# Reading a Greasy Groove: Helix Packing on the PCI Domain of eIF3 Subunit C

Some protein surfaces offer a binder plenty of grease and very little forgiveness. This one is lined with isoleucine, leucine and valine, so a helix can bury oily side chains there. But charged residues, among them Asp94, Lys101 and Glu108, sit around the same site, and several exposed backbone groups still want hydrogen-bond partners. A binder has to fill the grooves without overfilling them, and place its polar groups where they have something to do.

The target is the PCI domain of eukaryotic translation initiation factor 3 subunit C, from Dictyostelium discoideum. eIF3 helps assemble the machinery that starts protein synthesis.

Target sequence: AHMWIPIDLIETVNLISGMLIAVPQNAYRPFDNKFKTCKFYQRHMDSVDRQIFIAPSETSKDIIYQASKALSAGDWQQCLEHVNTLRFWSLIPDIDSVREKLTRIVQEVSLKTFLFTYSTSYDSILLSELADRFHLPKSQVHSIVAKMMNNHEISASMEHSTESITFRAEQT

The binder is an 82-residue helical miniprotein. Its first two helices do most of the work, and a fourth helix sits near the start of the target chain.

Starting binder sequence: SDEDELKAIYQSLAAVLKFGNLSNDELFDFGLSLIAKIIGGISPEELKRLFKKKKKKNDDDDDDDDEIAKALAKEIIKRARS

Folding the sequences together gives this model.
Amino acid sequence: AHMWIPIDLIETVNLISGMLIAVPQNAYRPFDNKFKTCKFYQRHMDSVDRQIFIAPSETSKDIIYQASKALSAGDWQQCLEHVNTLRFWSLIPDIDSVREKLTRIVQEVSLKTFLFTYSTSYDSILLSELADRFHLPKSQVHSIVAKMMNNHEISASMEHSTESITFRAEQT
Amino acid sequence: SDEDELKAIYQSLAAVLKFGNLSNDELFDFGLSLIAKIIGGISPEELKRLFKKKKKKNDDDDDDDDEIAKALAKEIIKRARS
């Protein structure tokens, strides 16, 4: 209570950061060992996954596990609903501005995760539909998608005249 | 214990360093701001400046991220006690 550094709060940062990194990476390359770089997060998520759930738990790792599942499906609203139940937030003074940043980050990460996971299910999709779905400005959706195309993370092209993304039939 | 606290801080910093390596400035700023708010005694801007200074010095590979994180964790603990 009068400790110099609250380890539980710091470990929660590790879990949140790990989720935001690992979920889109797993969607991008499910068999790549890159998510080894989130060892603390992955170890704790594996621990929760191996447990037989007899009753619900409200521990930070259980909450982040559920948030991770929502984020993997591209459901940013459900992800934030879980993350916002963490007692973590009530224990940190003057946190509102940082918490607002998290909302935007989760929306962006969920957009990327959605595109990695479901791009093979679409011939094309409108930028306006993505903006509406993820509650992001269309210009920011454009920027994110353009970056993903430039980095060769998705096989797509952007149709300026229709403001849509066209996915290639063949994924590599 | 002091070892457990140092490890937790360094591991969280190492995770945030991955945001920088992924060229995701928004996540990087978020992670550093959060750590600064939890620890106190250092502003997010100061922490970001220290991070860039040490990263610039050790600009080779992922192994350097752990060493940078350990050095920053020690500096943060030192500042929190002063």

In the starting model, helix 1 lies along target residues Ile5 to Ile21, with binder Phe19 among Ser17, Leu20 and Ile21. Helix 2 places Phe30, Leu34 and Ile38 against a second oily patch that includes Phe88 and Val98, while binder Lys37 pairs with target Asp94.

Nothing here was measured: the structures are computed, and each change in binding is a structure prediction model's rating of that variant's interface. Each variant is compared with the template, meaning the best design so far, and a mutation is carried forward only when its variant becomes the new template.

## The two helices against the groove

Give me a call on A8M: keep, cut, or indifferent? Ala8 sits on helix 1, in light contact with target Ile7, Ile10 and Glu11. Indifferent; predicted binding is flat, and the template stays as it was. Met8 reaches Ile7 and Glu11 more firmly, while the hydrogen bond from the backbone of binder Ser23 to target Lys147 disappears. The longer side chain finds more surface, but apparently nothing that the model values.

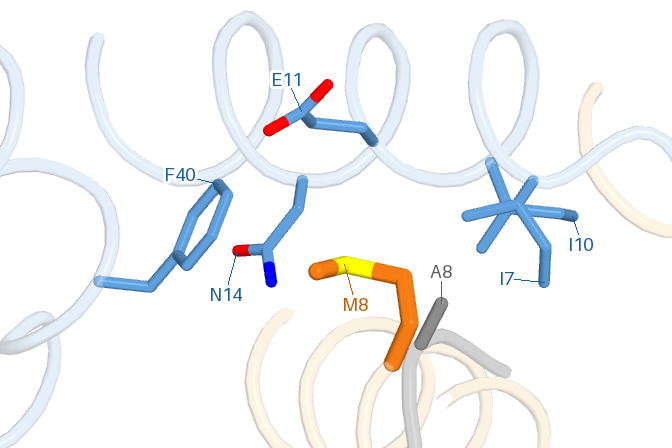
Close-up of A8M, with the old side chain in gray, the new one in orange and target residues Ile7, Ile10, Glu11, Asn14 and Phe40 in blue. These views use one predicted model apiece and draw its polar contacts as dashes; the text follows the consensus of the predictions, so the two can differ.

How does L34Y alter the way the binder recognises the target? Leu34, on helix 2, nestles against target Val13, Phe88 and Val98. Predicted recognition worsens by a wide margin, so the template keeps Leu34. The model can no longer place the binder with confidence, which leaves no new contacts to interpret. Tyrosine is bulkier than leucine and carries a polar hydroxyl, either of which may suit this oily spot poorly.

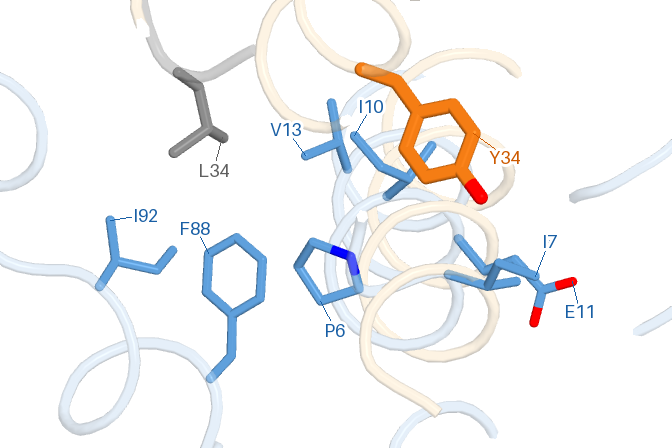
Close-up of L34Y, laid onto the earlier design's pose, with target residues Pro6, Ile7, Ile10, Glu11, Val13, Phe88 and Ile92.

What verdict would you give D29L and I77M, made together, for binding the target? Asp29 on helix 2 forms a salt bridge with target Lys101; Ile77 on helix 4 only grazes target Ile5. Unfavourable; predicted binding drops far, and neither mutation is kept. Again the model gives no trustworthy placement. Leucine cannot pair with a lysine's charge, which may contribute, but the two mutations are not separated.

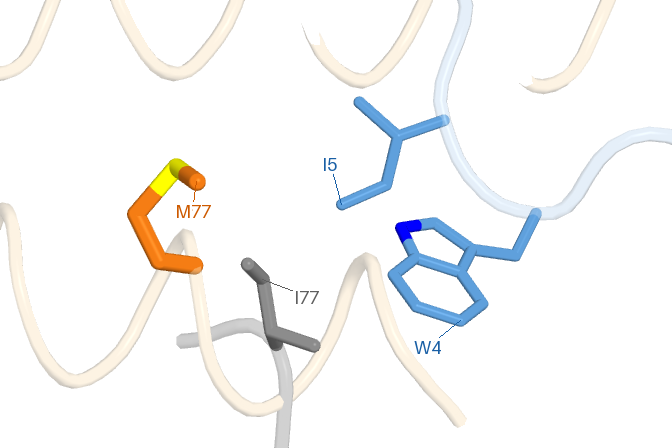
Close-up of I77M, laid onto the earlier design's pose, with target residues Trp4 and Ile5.

A15R puts a long, charged side chain in the middle of helix 1: keep, cut, or indifferent? Ala15 is small and lightly brushes target Asn14, Ser17 and Ile21. Cut; binding is predicted to be far worse, and Ala15 stays in the template. The binder's position becomes uncertain in the model. Arginine's size and charge are probably hard to accommodate where a methyl group sat so close to the target.

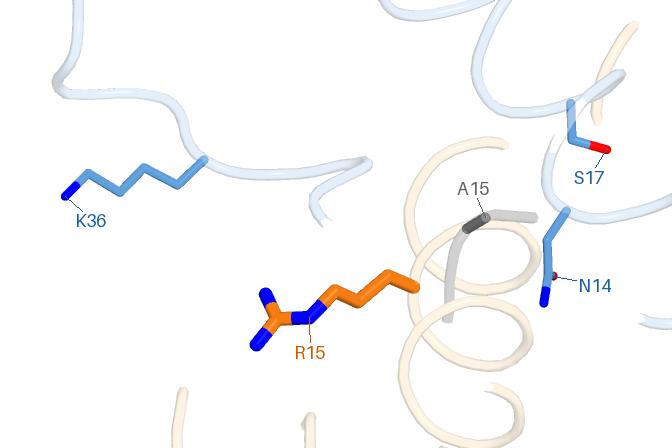
Close-up of A15R, with target residues Asn14, Ser17 and Lys36.

## Along helix 1, from Glu5 to Lys18

How does S12A alter the way the binder recognises the target? The side chain of Ser12 hydrogen-bonds to the backbone of target Ile10, so the mutation gives up a visible polar contact. Predicted recognition improves greatly, and S12A is carried into the new template. Ala12 now rests against target Asn14, and binder Ile39 gains contact with target Ile5, though the Asp29 salt bridge to Lys101 is no longer seen. One plausible reading is that a small, nonpolar residue suits this close approach better than a hydroxyl does.

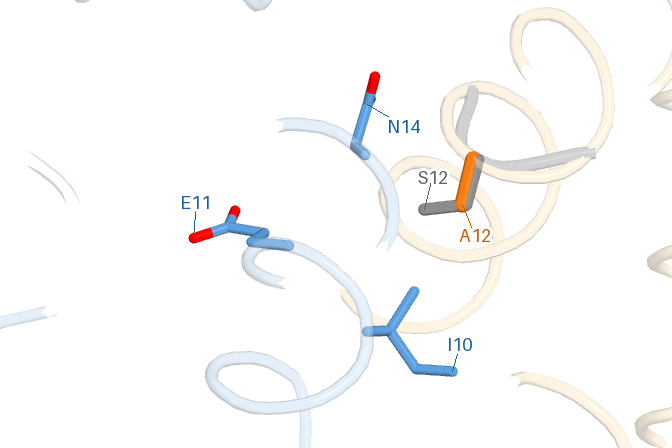
Close-up of S12A, with target residues Ile10, Glu11 and Asn14.

What verdict would you give E5R and I9L for binding the target? In the template, the Glu5 side chain hydrogen-bonds to the backbone of target Ile5 and lies against Ile5 and Ile7, while binder Ile9 touches target Ile5 and Ile10. Neutral; predicted binding is flat, and both mutations are left behind. Arg5 keeps the two isoleucine contacts without the hydrogen bond, and Leu9 touches its neighbours only lightly. Binder Ala8 and Ile39 both lose target Ile10, while Ala80 on helix 4 picks up target Met3. Gains and losses may cancel, but the pair cannot show which mutation did what.

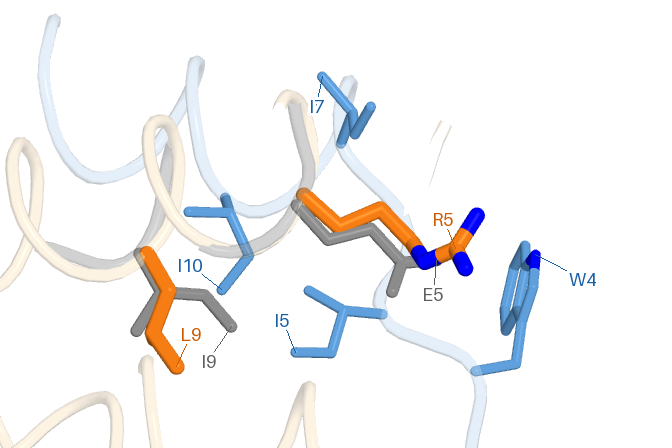
Close-up of E5R and I9L, with target residues Trp4, Ile5, Ile7 and Ile10.

Give me a call on A12L with V16I: keep, cut, or indifferent? Ala12 lies against target Asn14, and Val16 just meets target Ser17. Cut; predicted binding worsens, so the template keeps both old residues. Leu12 does reach target Ile5, Ile10 and Val13, but the whole binder shifts. Binder Glu5 loses Ile5 and Ile7, Ile9 loses Ile5, and Ile16 has no steady contact. New touches from Ala8, Leu22 and Leu27 don't make up for it. The added bulk may be pushing the helix out of its preferred seat.

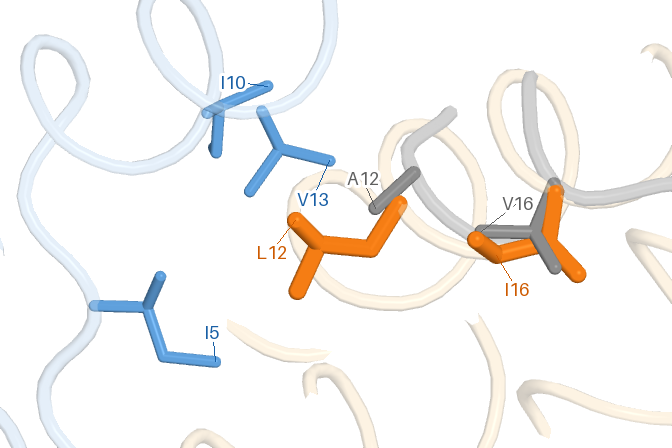
Close-up of A12L and V16I, with the old binder laid onto the new pose and target residues Ile5, Ile10 and Val13.

How does K18I alter the way the binder recognises the target? Lys18, further along helix 1, lies against target Ile21 and Thr37. Recognition is predicted to worsen, and Lys18 remains. Yet Ile18 touches the same two residues. The one recorded loss is the hydrogen bond from the Ser23 backbone to target Lys147, and A8M lost that too without a penalty. The contacts don't explain this result.

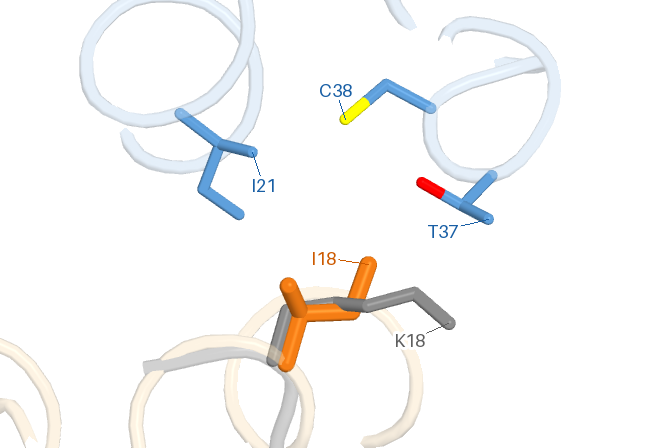
Close-up of K18I, with target residues Ile21, Thr37 and Cys38.

## Phe19 and the start of helix 2

What verdict would you give F19I and I39V for binding the target? Phe19 fills a space between target Ser17, Leu20 and Ile21, and binder Ile39, on helix 2, contacts target Ile5 and Ile10. Unfavourable; predicted binding goes down, and neither mutation is adopted. Ile19 holds on to Ile21 alone, and Val39 makes only light contact with Met3 and Ile10. Both replacements are smaller, so the likely cost is lost oily contact, with the share of each unknown.

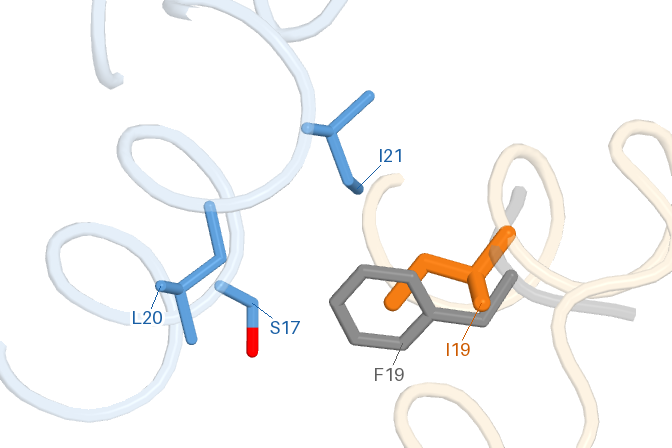
Close-up of F19I, with target residues Ser17, Leu20 and Ile21.

I9L returns, this time with E26D: keep, cut, or indifferent? Ile9 touches target Ile5 and Ile10. Glu26, near the start of helix 2, lies against target Ile105 but also sits close to Glu108, which has the same charge. Keep; predicted binding improves, and both mutations enter the new template. The contacts alone would not have suggested it. Leu9 keeps only Ile5, Asp26 lets go of Ile105 and remains near Glu108, and several contacts elsewhere vanish. The gain belongs to the pair, and its cause stays open.

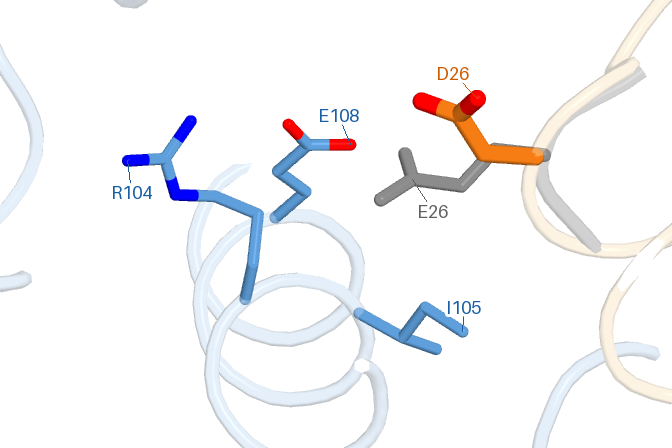
Close-up of E26D, with target residues Arg104, Ile105 and Glu108.

How do D4E and F30L together alter the way the binder recognises the target? Asp4 barely meets target Ile7, whereas Phe30 on helix 2 is well buried against target Val98, Leu102 and Ile105. Predicted recognition worsens, and the template keeps both originals. Glu4 behaves much like Asp4. Leu30 swaps Val98 for Lys101, and nearby Ser33 loses Val98 while Lys37 loses Ile95. Leucine is smaller than phenylalanine and may fill this patch less completely, though D4E cannot be ruled out as a contributor.

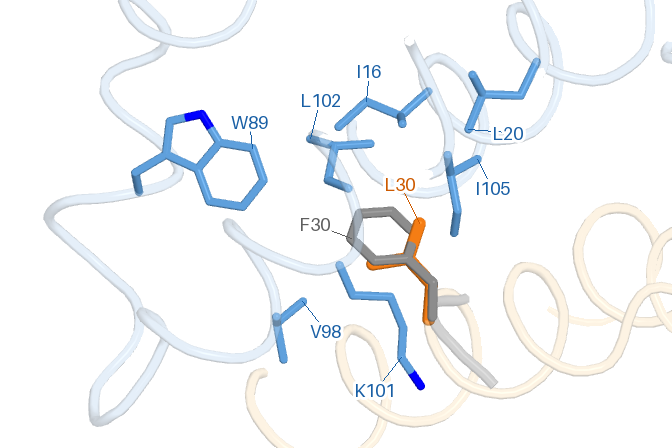
Close-up of F30L, with target residues Ile16, Leu20, Trp89, Val98, Lys101, Leu102 and Ile105.

What verdict would you give A8S and L27Q for binding the target? Ala8 rests on target Ile7, and Leu27, near the start of helix 2, contacts target Leu20 and Ile105. Neutral; binding is predicted to stay flat, and neither mutation is carried forward. Ser8 still meets Ile7, and Gln27 keeps Ile105 but loses Leu20. With so little disturbed, a flat result is unsurprising, although opposing effects could be hidden in the pair.

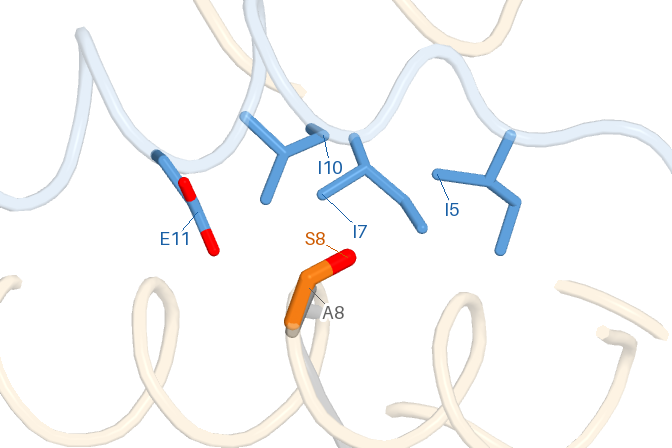
Close-up of A8S, with target residues Ile5, Ile7, Ile10 and Glu11.

## Helix 1 again: Glu5, Ala12 and Phe19

Give me a call on A12V with A14L: keep, cut, or indifferent? Ala12 lies against target Asn14; binder Ala14 has no steady contact with the target. Cut; predicted binding is far worse, and both alanines stay. Val12 actually gains target Ile10 and Val13 while keeping Asn14. On helix 2, however, Ser33 loses Val98 and Ile35 loses Val13. Extra bulk on helix 1 may disturb how the two helices share the groove, but the pair doesn't reveal which residue is responsible.

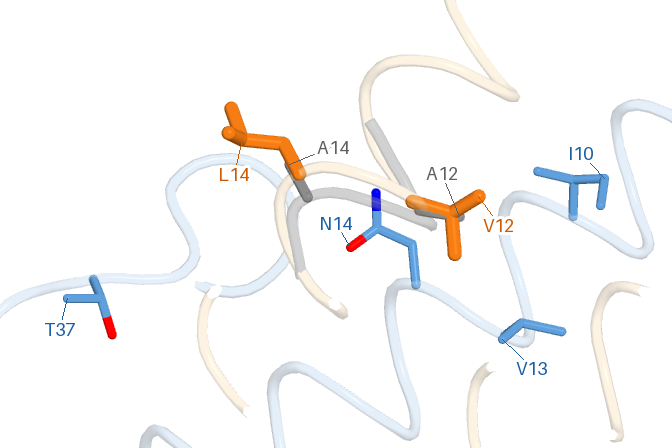
Close-up of A12V and A14L, with target residues Ile10, Val13, Asn14 and Thr37.

How do F19Y and I39N alter the way the binder recognises the target? Phe19 is lodged among target Ser17, Leu20 and Ile21, and Ile39 lies against target Ile5. Predicted recognition worsens severely, so the template is unchanged. Neither new side chain can be placed reliably. Both mutations bring polar groups to places where the old residues made oily contacts, a likely problem that can't be pinned on either one.

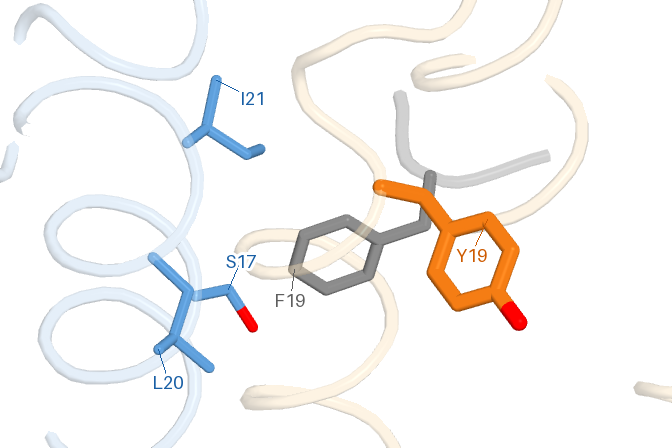
Close-up of F19Y, laid onto the earlier design's pose, with target residues Ser17, Leu20 and Ile21.

What verdict would you give E5K and F19M for binding the target? Glu5 now contacts target Trp4, Ile5 and Ile7, and its side chain hydrogen-bonds to the backbone of Ile5. Phe19 is still lodged in its oily site. Unfavourable; predicted binding goes down, and both mutations are dropped. Met19 reaches all three of the residues that Phe19 did. Lys5 loses Trp4 and the hydrogen bond, and binder Leu9 loses target Ile5. The visible damage is at the Glu5 end, which hints at a role for the lost hydrogen bond without clearing F19M.

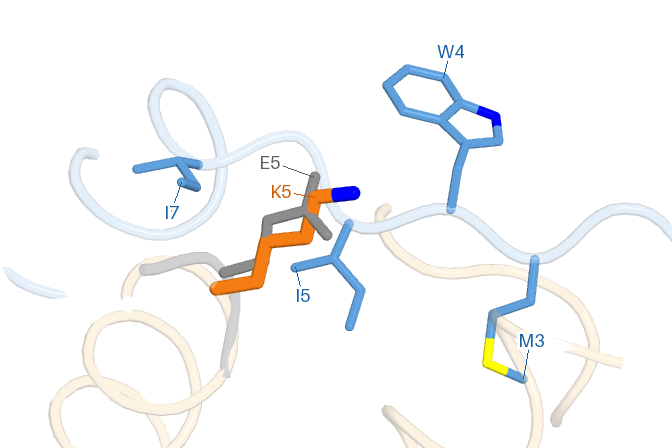
Close-up of E5K, with target residues Met3, Trp4, Ile5 and Ile7.

E5L tests that position alone: keep, cut, or indifferent? The template's Glu5 has the same contacts as before, three target side chains and a backbone hydrogen bond. Cut; binding is predicted to worsen, and Glu5 stays. Leu5 still touches Ile5 and Ile7, but Trp4 is lost. Binder Ala8 also loses Ile7, and Leu9 trades Ile5 for Ile10. Leucine has no polar group to replace the hydrogen bond, which may be why grease is a poor exchange here.

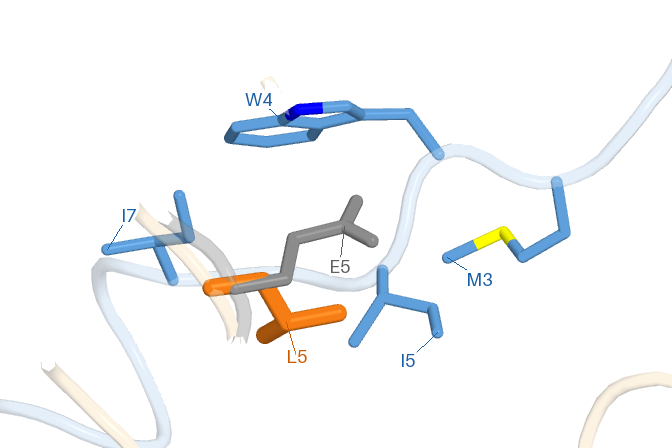
Close-up of E5L, with target residues Met3, Trp4, Ile5 and Ile7.

## Leu27 and Gln11

How does L27S alter the way the binder recognises the target? Leu27 contacts target Leu20 and Ile105, so a small polar replacement looks like a sacrifice. Recognition is predicted to improve, and L27S joins the template. Ser27 merely grazes Ile105, but binder Phe19 now reaches Ile105 and Val109, giving up Ser17. Ala12 also gains Ile10, and Asp26 is no longer crowded against Glu108. The smaller side chain may make room for the aromatic ring of Phe19.

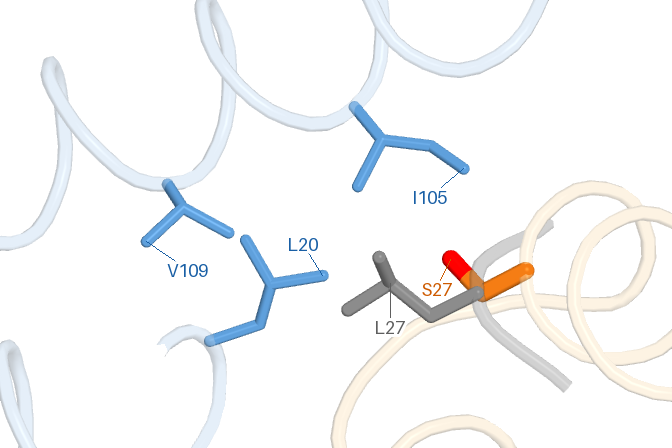
Close-up of L27S, with target residues Leu20, Ile105 and Val109.

What verdict would you give Q11Y for binding the target? Gln11, on helix 1, skims target Asn14 and Phe40. Neutral; predicted binding is flat, and Gln11 stays. Tyr11 lightly touches Asn14 and no longer meets Phe40. A large aromatic ring seems to find little to hold at this edge.

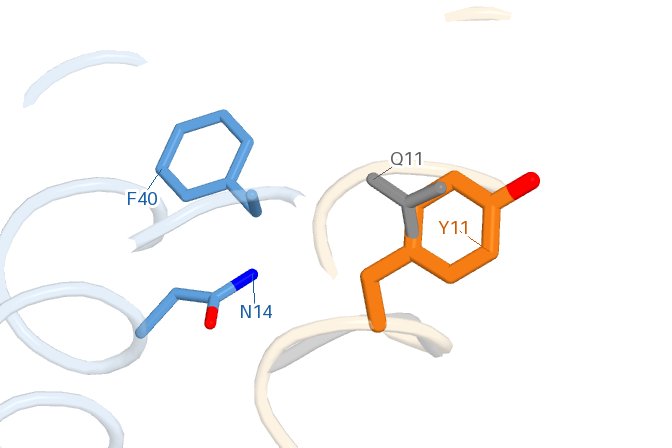
Close-up of Q11Y, with target residues Asn14 and Phe40.

## What this target wants from a binder

The best design carries four mutations, S12A, I9L, E26D and L27S, and its predicted binding is far better than that of the starting design.

Final binder sequence: SDEDELKALYQALAAVLKFGNLSNDDSFDFGLSLIAKIIGGISPEELKRLFKKKKKKNDDDDDDDDEIAKALAKEIIKRARS

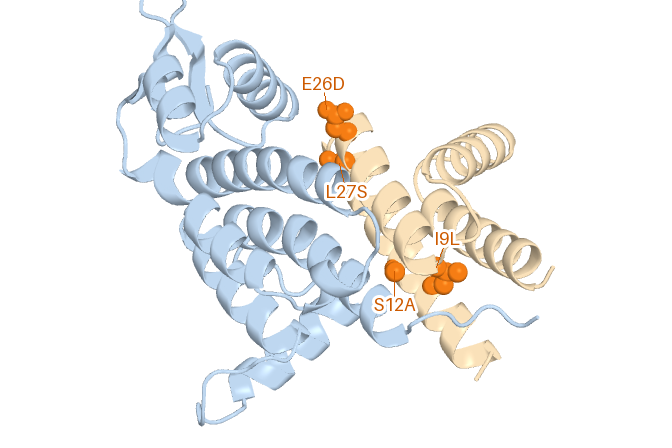
The whole final complex, with the target in pale blue, the binder in pale orange and the side chains that differ from the start shown as orange spheres.

The predictions favor a snug, mostly oily interface with a few well-placed polar contacts. On helix 2, Leu34 deserves the most protection: tyrosine alone was enough to ruin the modelled interface. Phe30 and Phe19 look like places for a full-sized, nonpolar aromatic. Every replacement tried there did worse, though always alongside a second mutation. Ile38 and Lys37 were never varied, but the final model keeps Ile38 in the oily patch and Lys37 paired with target Asp94.

On helix 1, the predictions favor small residues where the backbone runs close to the target. Alanine beats serine at position 12, and the variants with leucine or valine there fared worse, each with a partner mutation. Arginine at position 15 is one to avoid. Position 8 is tolerant: methionine alone, and serine in a pair, changed little. So is position 11, at least toward tyrosine.

Polar groups earn their place case by case. Glu5 is favored over leucine, and lysine also did worse in a pair, although arginine paired with I9L came out even. Lys18 is preferred to isoleucine for reasons the contacts don't show. Asp29 is worth keeping for its salt bridge with target Lys101, present in the final model, but the evidence is soft, since its only test was a double mutation and one improved template lacked that bridge.

The broadest lesson comes from position 27, where giving up a leucine's contacts improved the prediction as Phe19 settled against more of the target. Counting what one side chain touches is not enough; it also matters what that side chain lets its neighbours do.